# Tuning a minibinder against an OsmC family peroxiredoxin

The target, an OsmC family peroxiredoxin from Enterococcaceae: MSDLRINWSGDRKGNGQVIYGDQTLPVAIPKEFQGSGEGFGPKELLAASAATCFYTTLLHLVEVRKLPVISFDMATEITNGDKNLEIYHEPKLVLSTSASAEDKAAAERAIDSADKTCAVGNILKTAGIHIQIQKNITIE

The starting binder, 88 residues long: GIRAKIERAAERMRANIEKAFDEADDDEDAEEDLFAGFVFQIVHDYYYLPDDDDDAEGLSEEEEYERAKQEAEEVIAEMVEEFRRERQ

Here is the predicted structure of the unmutated complex.
């Protein structure tokens, strides 16, 4: 069931919600476009979609390969480039203190493979959006 | 049925699959990651594709997932083998 709804209160400076099943996500017109800025704008939602696809793909690869990852956080930034939007992911993987050099290399490869297999990311790349990955892998 | 939906999901990704496996250049570790990643994505997209008449065969949710995963694995393996033959 993938029925998605949007409702809105007020005018341009109003507040909206994206509703999907029991989930809600606040949306608004950005302040620089004379909106309230009290919610996600379209570019932030695009970044969230790309980030979620990449993150969950990488999480799956970590699981399948049984990599000794003890924490996995990620930051994603979306900016305007010269010709199109640019997206930057910084996955931060912390490996167990028992991790080998081979485990670290496997984590680095998993990041590359998640980028190549992420369906949302590949759609965006076809549209001319650059996606770059800044790997952050440490052993603690 | 399930196979036909999986084939449609995989076909939409064909160019990406071909490019990724070509860039891996027979690196076994990279190819294992790519295989797992594309299976994950194809099965995810299978659930977003419109139902066809054959999907009403009465499998449990778990049985359907395992069937879809198995079909995705087979389809990707066939695609990769096809890509390699075309390069010989």
């Amino acid at each position: 069931m993938s029925d998605l709804r949007i409702n809105w209160s007020g005018d341009r400076k109003g507040n909206g919600q994206v509703i999907y099943g029991d989930q809600t996500l606040p949306v608004a017109i950005p302040k620089e476009f004379q909106g309230s800025g009290e919610g996600f704008g379209p570019k932030e939602l695009l970044a969230a979609s790309a980030a979620t696809c990449f993150y969950t793909t990488l999480l799956h690869l970590v699981e399948v390969r049984k990599l000794p990852v003890i924490s996995f956080d990620m930051a994603t930034e979306i900016t305007n480039g010269d010709k199109n939007l640019e997206i930057y992911h910084e996955p931060k993987l912390v490996l167990s203190t028992s991790a080998s050099a081979e485990d670290k290399a496997a984590a680095e490869r998993a990041i590359d493979s998640a980028d190549k297999t992420c369906a949302v990311g590949n759609i965006l790349k076809t549209a001319g959006i650059h996606i770059q990955i800044q790997k952050n892998i440490t052993i603690e | 049925g399930i196979r036909a939906k999986i084939e449609r999901a995989a076909e939409r990704m064909r160019a990406n699959i071909e490019k990724a496996f070509d860039e891996a250049d027979d690196d076994e570790d990279a190819e294992e990651d790519l295989f797992a990643g594309f299976v994950f994505q194809i099965v995810h997209d299978y659930y977003y594709l419109p139902d066809d008449d054959d999907d009403a065969e009465g499998l449990s949710e778990e049985e359907e997932y395992e069937r879809a995963k198995q079909e995705a694995e087979e389809v990707i393996a066939e695609m990769v083998e096809e890509f390699r033959r075309e390069r010989q």

The site on the target is mostly helical. It includes Thr56, Thr57 and His60, the basic residues Arg65, Arg109 and Lys116, and the stretch from Thr117 to Asn122. The binder meets it with its first two helices.

All structures and binding outcomes here come from a computational model, and none has been measured. Every substitution is in the binder, and each variant is compared with the template, the best design up to that point.

## 1. Positions 16, 33 and 41

Problem: Binder Asn16 rests on target Asn122, and Asp33 forms salt bridges with target Arg65 and Arg109. Gln41 hydrogen-bonds to the target's Thr57 and Ala119 backbone. What follows from changing asparagine 16 to leucine, aspartate 33 to tyrosine and glutamine 41 to phenylalanine?

Solution: Predicted binding is much weaker, and the model cannot place the binder reliably. Bulky rings replacing a charge and a hydrogen-bonding amide are plausible causes, though no substitution is tested alone.

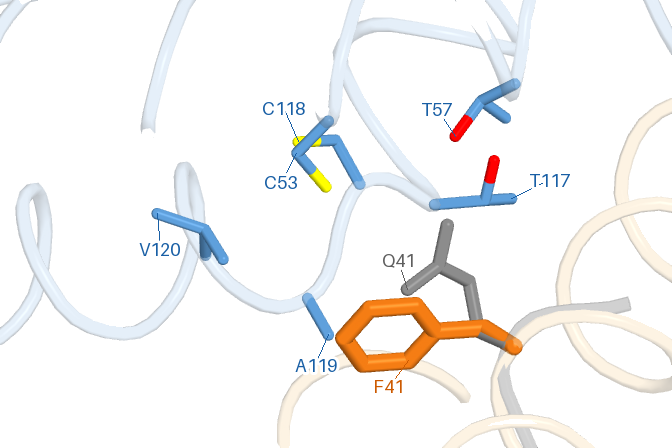
Glutamine 41 to phenylalanine, overlaid on the template's pose near target Thr57 and Ala119, with the old side chain gray, the new one orange and target residues blue. The close-ups each come from a single predicted structure, whose polar contacts are dashed; a bond that most other predictions lack is treated as absent in the text.

## 2. Positions 29, 32 and 48

Problem: Binder Asp29 pairs with target Arg65 and Arg109, Glu32 pairs with Arg65, and Tyr48 grazes target Tyr20. How does a variant fare with aspartate 29 to lysine, glutamate 32 to leucine and tyrosine 48 to tryptophan?

Solution: It is far less likely to bind, by the model, and its position is uncertain. Removing two acids and adding a positive charge beside the arginines may be responsible.

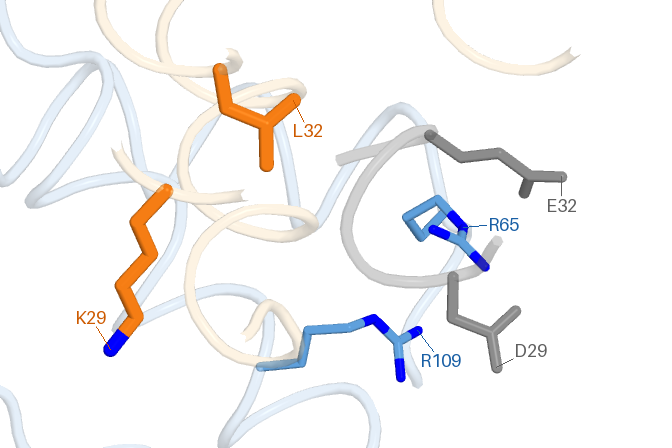
Aspartate 29 to lysine and glutamate 32 to leucine, overlaid on the template's pose by target Arg65 and Arg109.

## 3. Position 29

Problem: Besides its two salt bridges, binder Asp29 makes a backbone hydrogen bond to target Arg109. What does aspartate 29 to asparagine do?

Solution: The substitution is predicted to be harmless, and the template stays. Asn29 only leans on Arg109, so this charge appears dispensable, perhaps because binder Glu32 and Asp33 remain nearby.

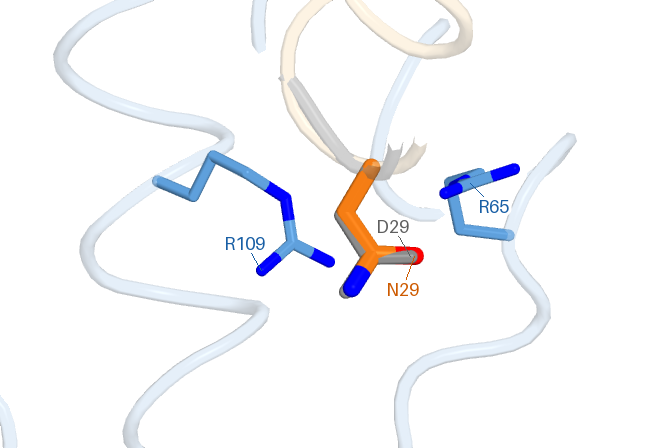
Aspartate 29 to asparagine, beside target Arg65 and Arg109.

## 4. Position 34

Problem: Binder Leu34 lies against target Ser113 and Lys116. What is the effect of leucine 34 to serine?

Solution: It is predicted to weaken binding. Ser34 only brushes the target's Ser113 and Thr117. Binder Asp29 gains a backbone hydrogen bond to target Arg65, but this apparently cannot replace the nonpolar surface that leucine buries.

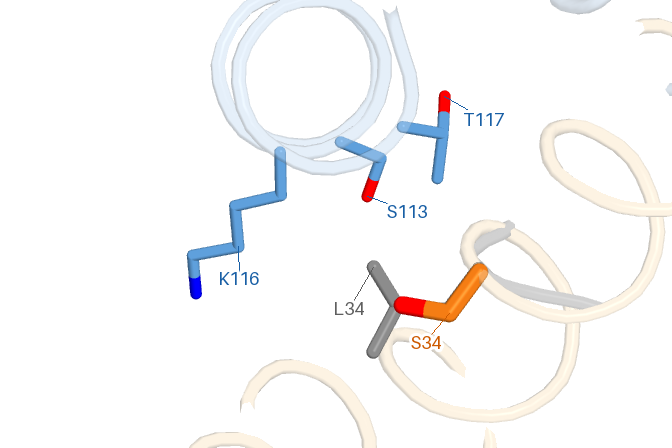
Leucine 34 to serine, with target Ser113, Lys116 and Thr117.

## 5. Position 41

Problem: Binder Gln41 sits against target Cys118 and Ala119, hydrogen-bonding to Thr57 and the Ala119 backbone. What happens with glutamine 41 to asparagine?

Solution: The change is predicted to boost binding, and this variant becomes the template. Asn41 keeps those contacts and adds a hydrogen bond to the target's Thr117 backbone. Binder Leu34 now reaches Thr117 too, and Asp29 gains a backbone hydrogen bond to target Arg65. The amide, one methylene shorter, probably lets the helix seat more snugly.

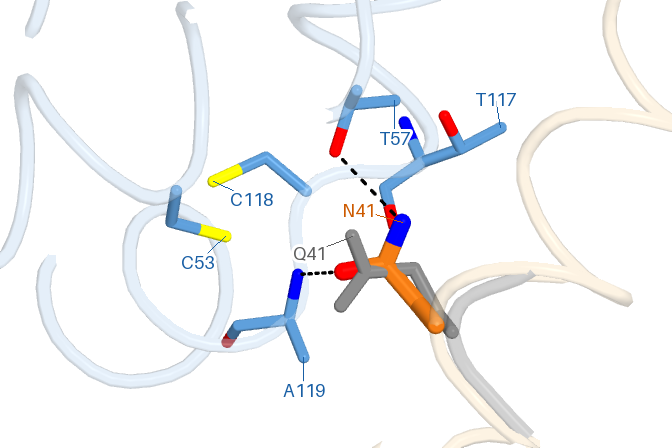
Glutamine 41 to asparagine, among target Thr57, Thr117, Cys118 and Ala119.

## 6. Position 33

Problem: Binder Asp33 bridges target Arg65 and Arg109 and touches Ser113. How does aspartate 33 to histidine compare?

Solution: Predicted binding is weaker. His33 hydrogen-bonds to Arg65 and contacts the target's Arg109, Ala110 and Ser113, but both salt bridges disappear, as do the recent gains at binder Asp29 and Leu34. Charge seems to matter more here than added surface.

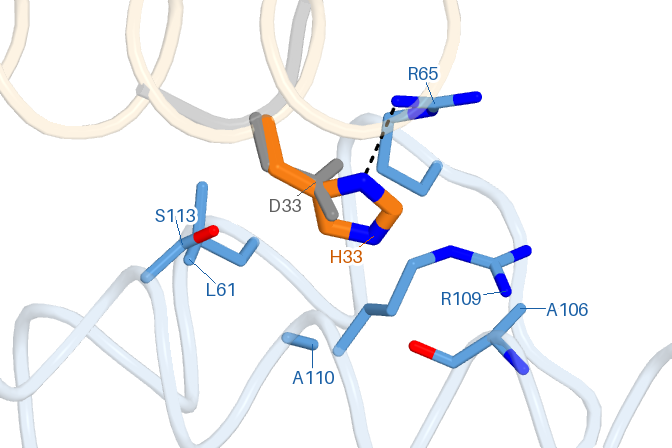
Aspartate 33 to histidine, near target Arg65, Arg109, Ala110 and Ser113.

## 7. Position 20

Problem: Binder Ala20, in the first helix, nestles against target Lys116. What comes of alanine 20 to lysine?

Solution: It is predicted to diminish binding. Lys20 hydrogen-bonds to the target's Asn122 and Lys116 backbone, yet binder Glu23 loses its salt bridge to Lys116 and Leu34 leaves target Ser113. A long, positive side chain probably disturbs its neighbors more than its new bonds repay.

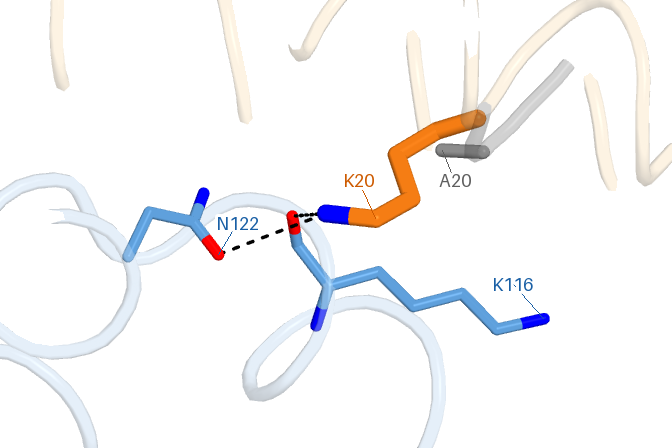
Alanine 20 to lysine, next to target Lys116 and Asn122.

## 8. Positions 32, 41 and 45

Problem: Binder Glu32 pairs with target Arg65, Asn41 bonds to target Thr57, Thr117 and Ala119, and Asp45 skims Ala119. What results from glutamate 32 to arginine, asparagine 41 to aspartate and aspartate 45 to glutamate?

Solution: The set is predicted to weaken binding sharply. Arg32 brings a like charge close to Arg65. Asp41 loses the Thr117 backbone bond, plausibly because a carboxylate has no hydrogen to donate, while Glu45 still only skims Ala119. Their separate costs are unknown.

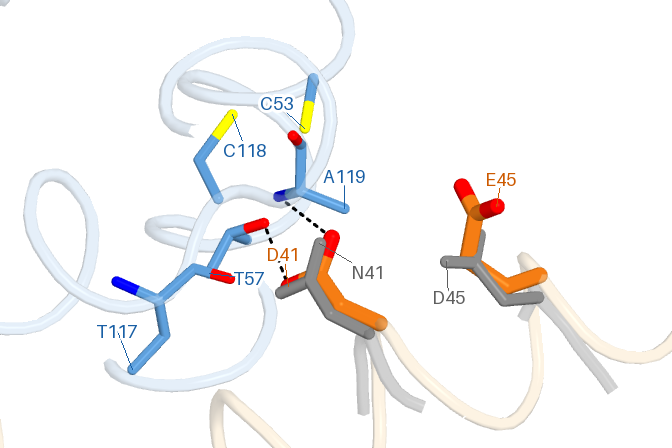
Asparagine 41 to aspartate and aspartate 45 to glutamate, with target Thr57, Thr117 and Ala119.

## 9. Position 40

Problem: Binder Phe40 covers target Thr56, Thr57 and His60. What does phenylalanine 40 to tryptophan change?

Solution: Predicted binding is about the same, so the template keeps phenylalanine. Trp40 contacts Thr57 and His60 but not Thr56, suggesting that this patch accepts a larger ring without rewarding it.

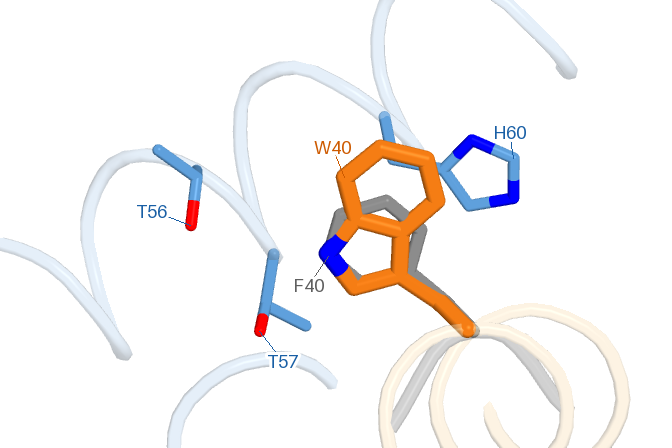
Phenylalanine 40 to tryptophan, against target Thr56, Thr57 and His60.

## 10. Positions 32, 34 and 45

Problem: Binder Glu32 engages target Arg65, Leu34 spans target Ser113, Lys116 and Thr117, and Asp45 lightly touches target Ala119. How do glutamate 32 to asparagine, leucine 34 to alanine and aspartate 45 to serine fare together?

Solution: Predicted binding is far weaker. Asn32 has no lasting target contact, Ala34 merely grazes Ser113 and Thr117, and Ser45 stays marginal. Shrinking Leu34 probably contributes, as in variant 4, and the lost charge at 32 may add to it.

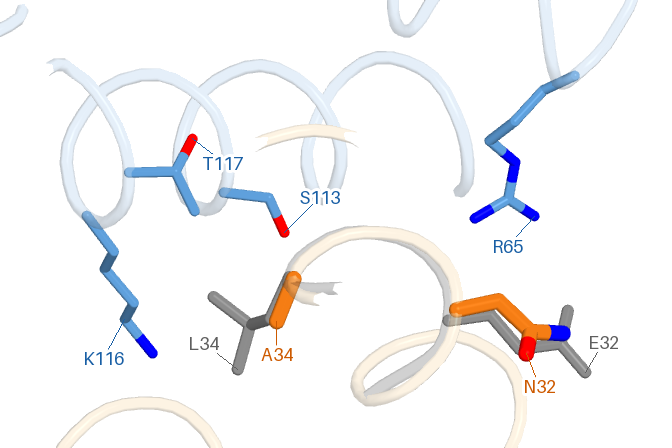
Leucine 34 to alanine and glutamate 32 to asparagine, with target Arg65, Ser113, Lys116 and Thr117.

## 11. Position 32

Problem: Binder Glu32 lies along target Arg65 in a salt bridge. What follows from glutamate 32 to aspartate?

Solution: The substitution is predicted to be neutral and is not kept. Asp32 scarcely reaches Arg65, so the direct bridge looks optional, at least while a negative charge stays nearby.

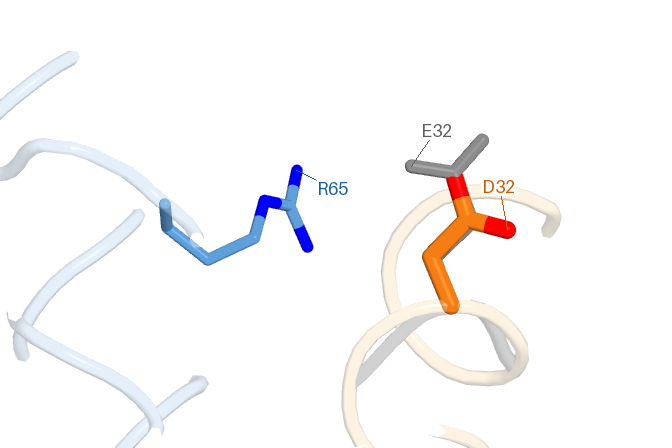
Glutamate 32 to aspartate, beside target Arg65.

## 12. Positions 16, 30 and 48

Problem: Binder Asn16 rests on target Asn122, Ala30 brushes target Arg109 and Ser113, and Tyr48 now has no stable contact. What about asparagine 16 to aspartate, alanine 30 to valine and tyrosine 48 to glutamine?

Solution: The combination is predicted to strengthen binding, and all three enter the template. Asp16 and Val30 touch what their predecessors did, and Gln48 just reaches target Met1. These contacts do not explain the gain, and no single substitution can be credited.

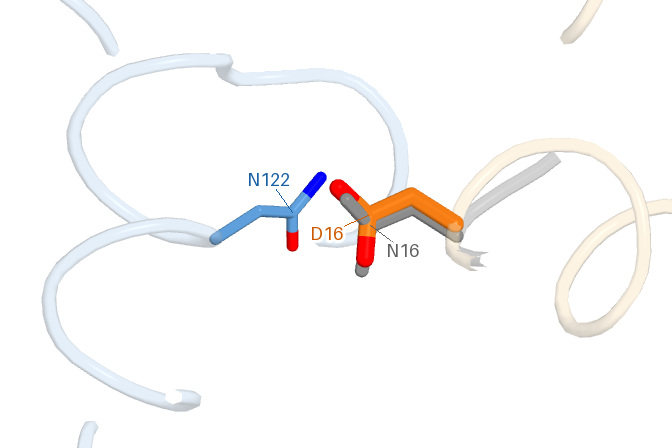
Asparagine 16 to aspartate, next to target Asn122.

## 13. Position 39

Problem: Binder Val39 makes no lasting contact with the target. What does valine 39 to threonine do?

Solution: Predicted binding is essentially unchanged, and valine stays. Thr39 is similar in shape and also clear of the target. Binder Asp29 loses its salt bridge to target Arg65 at no evident cost, consistent with variant 3.

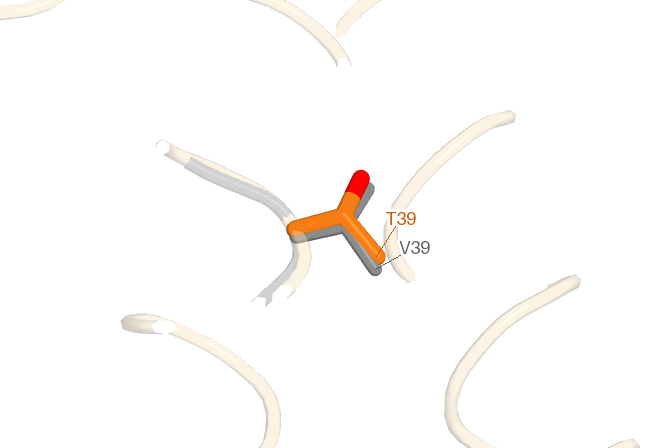
Valine 39 to threonine, with no target residue near enough to draw.

## 14. Positions 23, 30 and 40

Problem: Binder Glu23 pairs with target Lys116, Val30 skirts target Arg109 and Ser113, and Phe40 covers target Thr56, Thr57 and His60. What results from glutamate 23 to methionine, valine 30 to lysine and phenylalanine 40 to methionine?

Solution: This variant is much less likely to bind, by the model. Met23 cannot form the salt bridge, and Lys30 puts a positive charge near Arg109. Met40 keeps the same partners but lacks a flat ring. Any of these could contribute.

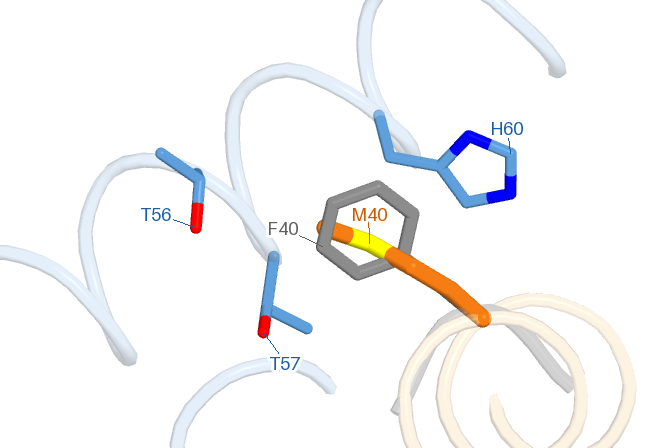
Phenylalanine 40 to methionine, with target Thr56, Thr57 and His60.

## 15. Positions 44, 84 and 86

Problem: Binder His44, in the second helix, and Arg84 and Glu86, in the third, hold no regular target contacts. How do histidine 44 to alanine, arginine 84 to lysine and glutamate 86 to arginine affect the design?

Solution: Together they are predicted to be harmless, and the template stands. The new residues do not engage the target either, which probably explains why even a charge reversal is tolerated.

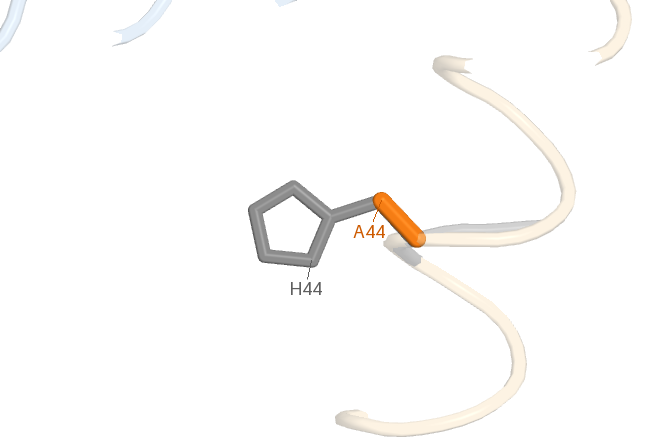
Histidine 44 to alanine, with no target residue within drawing range.

## 16. Position 31

Problem: Binder Glu31 neighbors the interface acids but has no consistent target partner. What happens with glutamate 31 to leucine?

Solution: Predicted binding holds about level, so glutamate remains. Leu31 finds no target surface to bury, and the salt bridge from binder Asp29 to target Arg65 again lapses without apparent penalty.

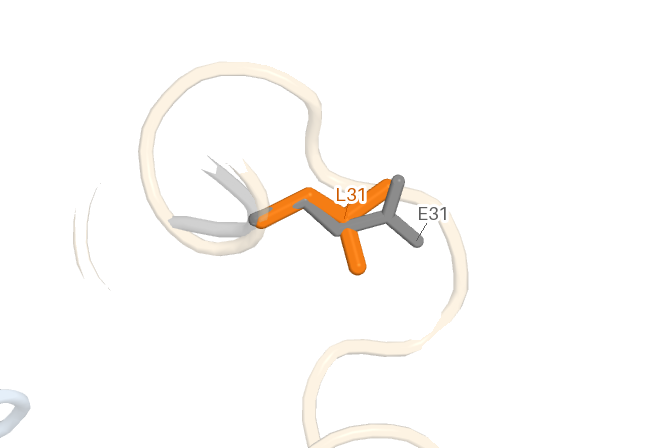
Glutamate 31 to leucine, with no target residue close enough to show.

## 17. Positions 32, 40 and 49

Problem: Binder Glu32 bridges to target Arg65, Phe40 lies on target Thr56, Thr57 and His60, and Leu49 sits in a loop without lasting contacts. What comes of glutamate 32 to lysine, phenylalanine 40 to methionine and leucine 49 to arginine?

Solution: The set is predicted to be harmful. Lys32 loses Arg65, Met40 keeps its partners, and Arg49 finds none. Charge reversal at 32 is a likely cause, though Met40 also appears in variant 14 and cannot be cleared.

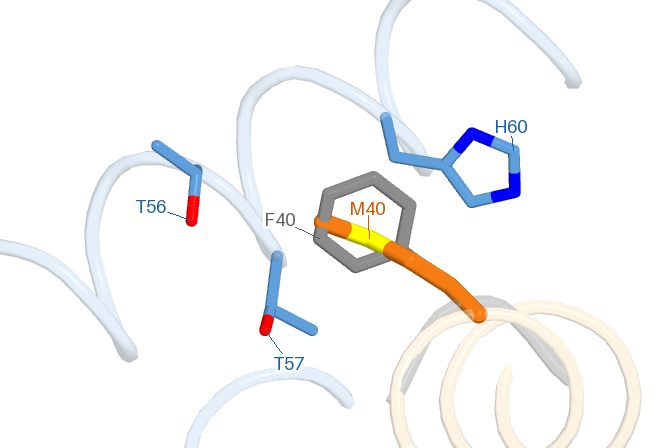
Phenylalanine 40 to methionine, facing target Thr56, Thr57 and His60.

## What the target wants

The best design is variant 12: GIRAKIERAAERMRADIEKAFDEADDDEDVEEDLFAGFVFNIVHDYYQLPDDDDDAEGLSEEEEYERAKQEAEEVIAEMVEEFRRERQ

It carries asparagine 16 to aspartate, alanine 30 to valine, glutamine 41 to asparagine and tyrosine 48 to glutamine. Its predicted binding is much stronger than the starting binder's, and its interface is modelled with confidence.

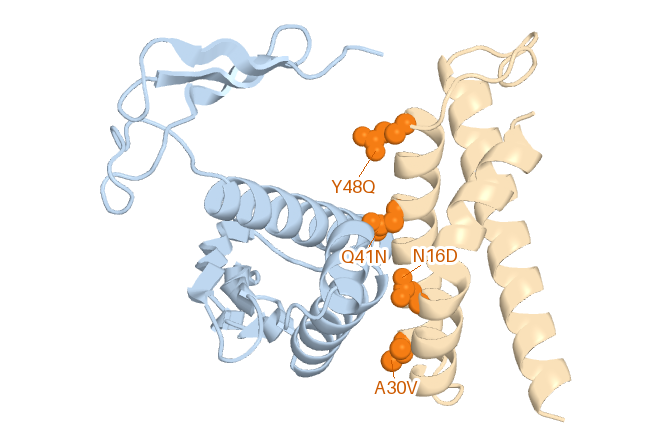
The final complex, with the target pale blue, the binder pale orange and side chains that differ from the start as orange spheres.

The predictions favor a short amide at binder position 41, bonding to the target's Thr57 and the backbone of Thr117 and Ala119. Around it they favor nonpolar bulk: leucine at 34 against target Ser113, Lys116 and Thr117, and an aromatic ring at 40 over target Thr57 and His60. Binder Phe38 also rests on Thr117 but is never varied.

Facing the target's arginines, the predictions favor aspartate at binder position 33 and either acid at 32, while 29 tolerates asparagine. Binder Glu23 complements target Lys116, and Asp16, Val30 and Gln48 are supported only as a group.

The model argues against shrinking binder position 34, putting histidine at 33 or placing lysine at 20. Positive charges at 29, 30 or 32 also look unfavorable, although that evidence comes only from combined substitutions.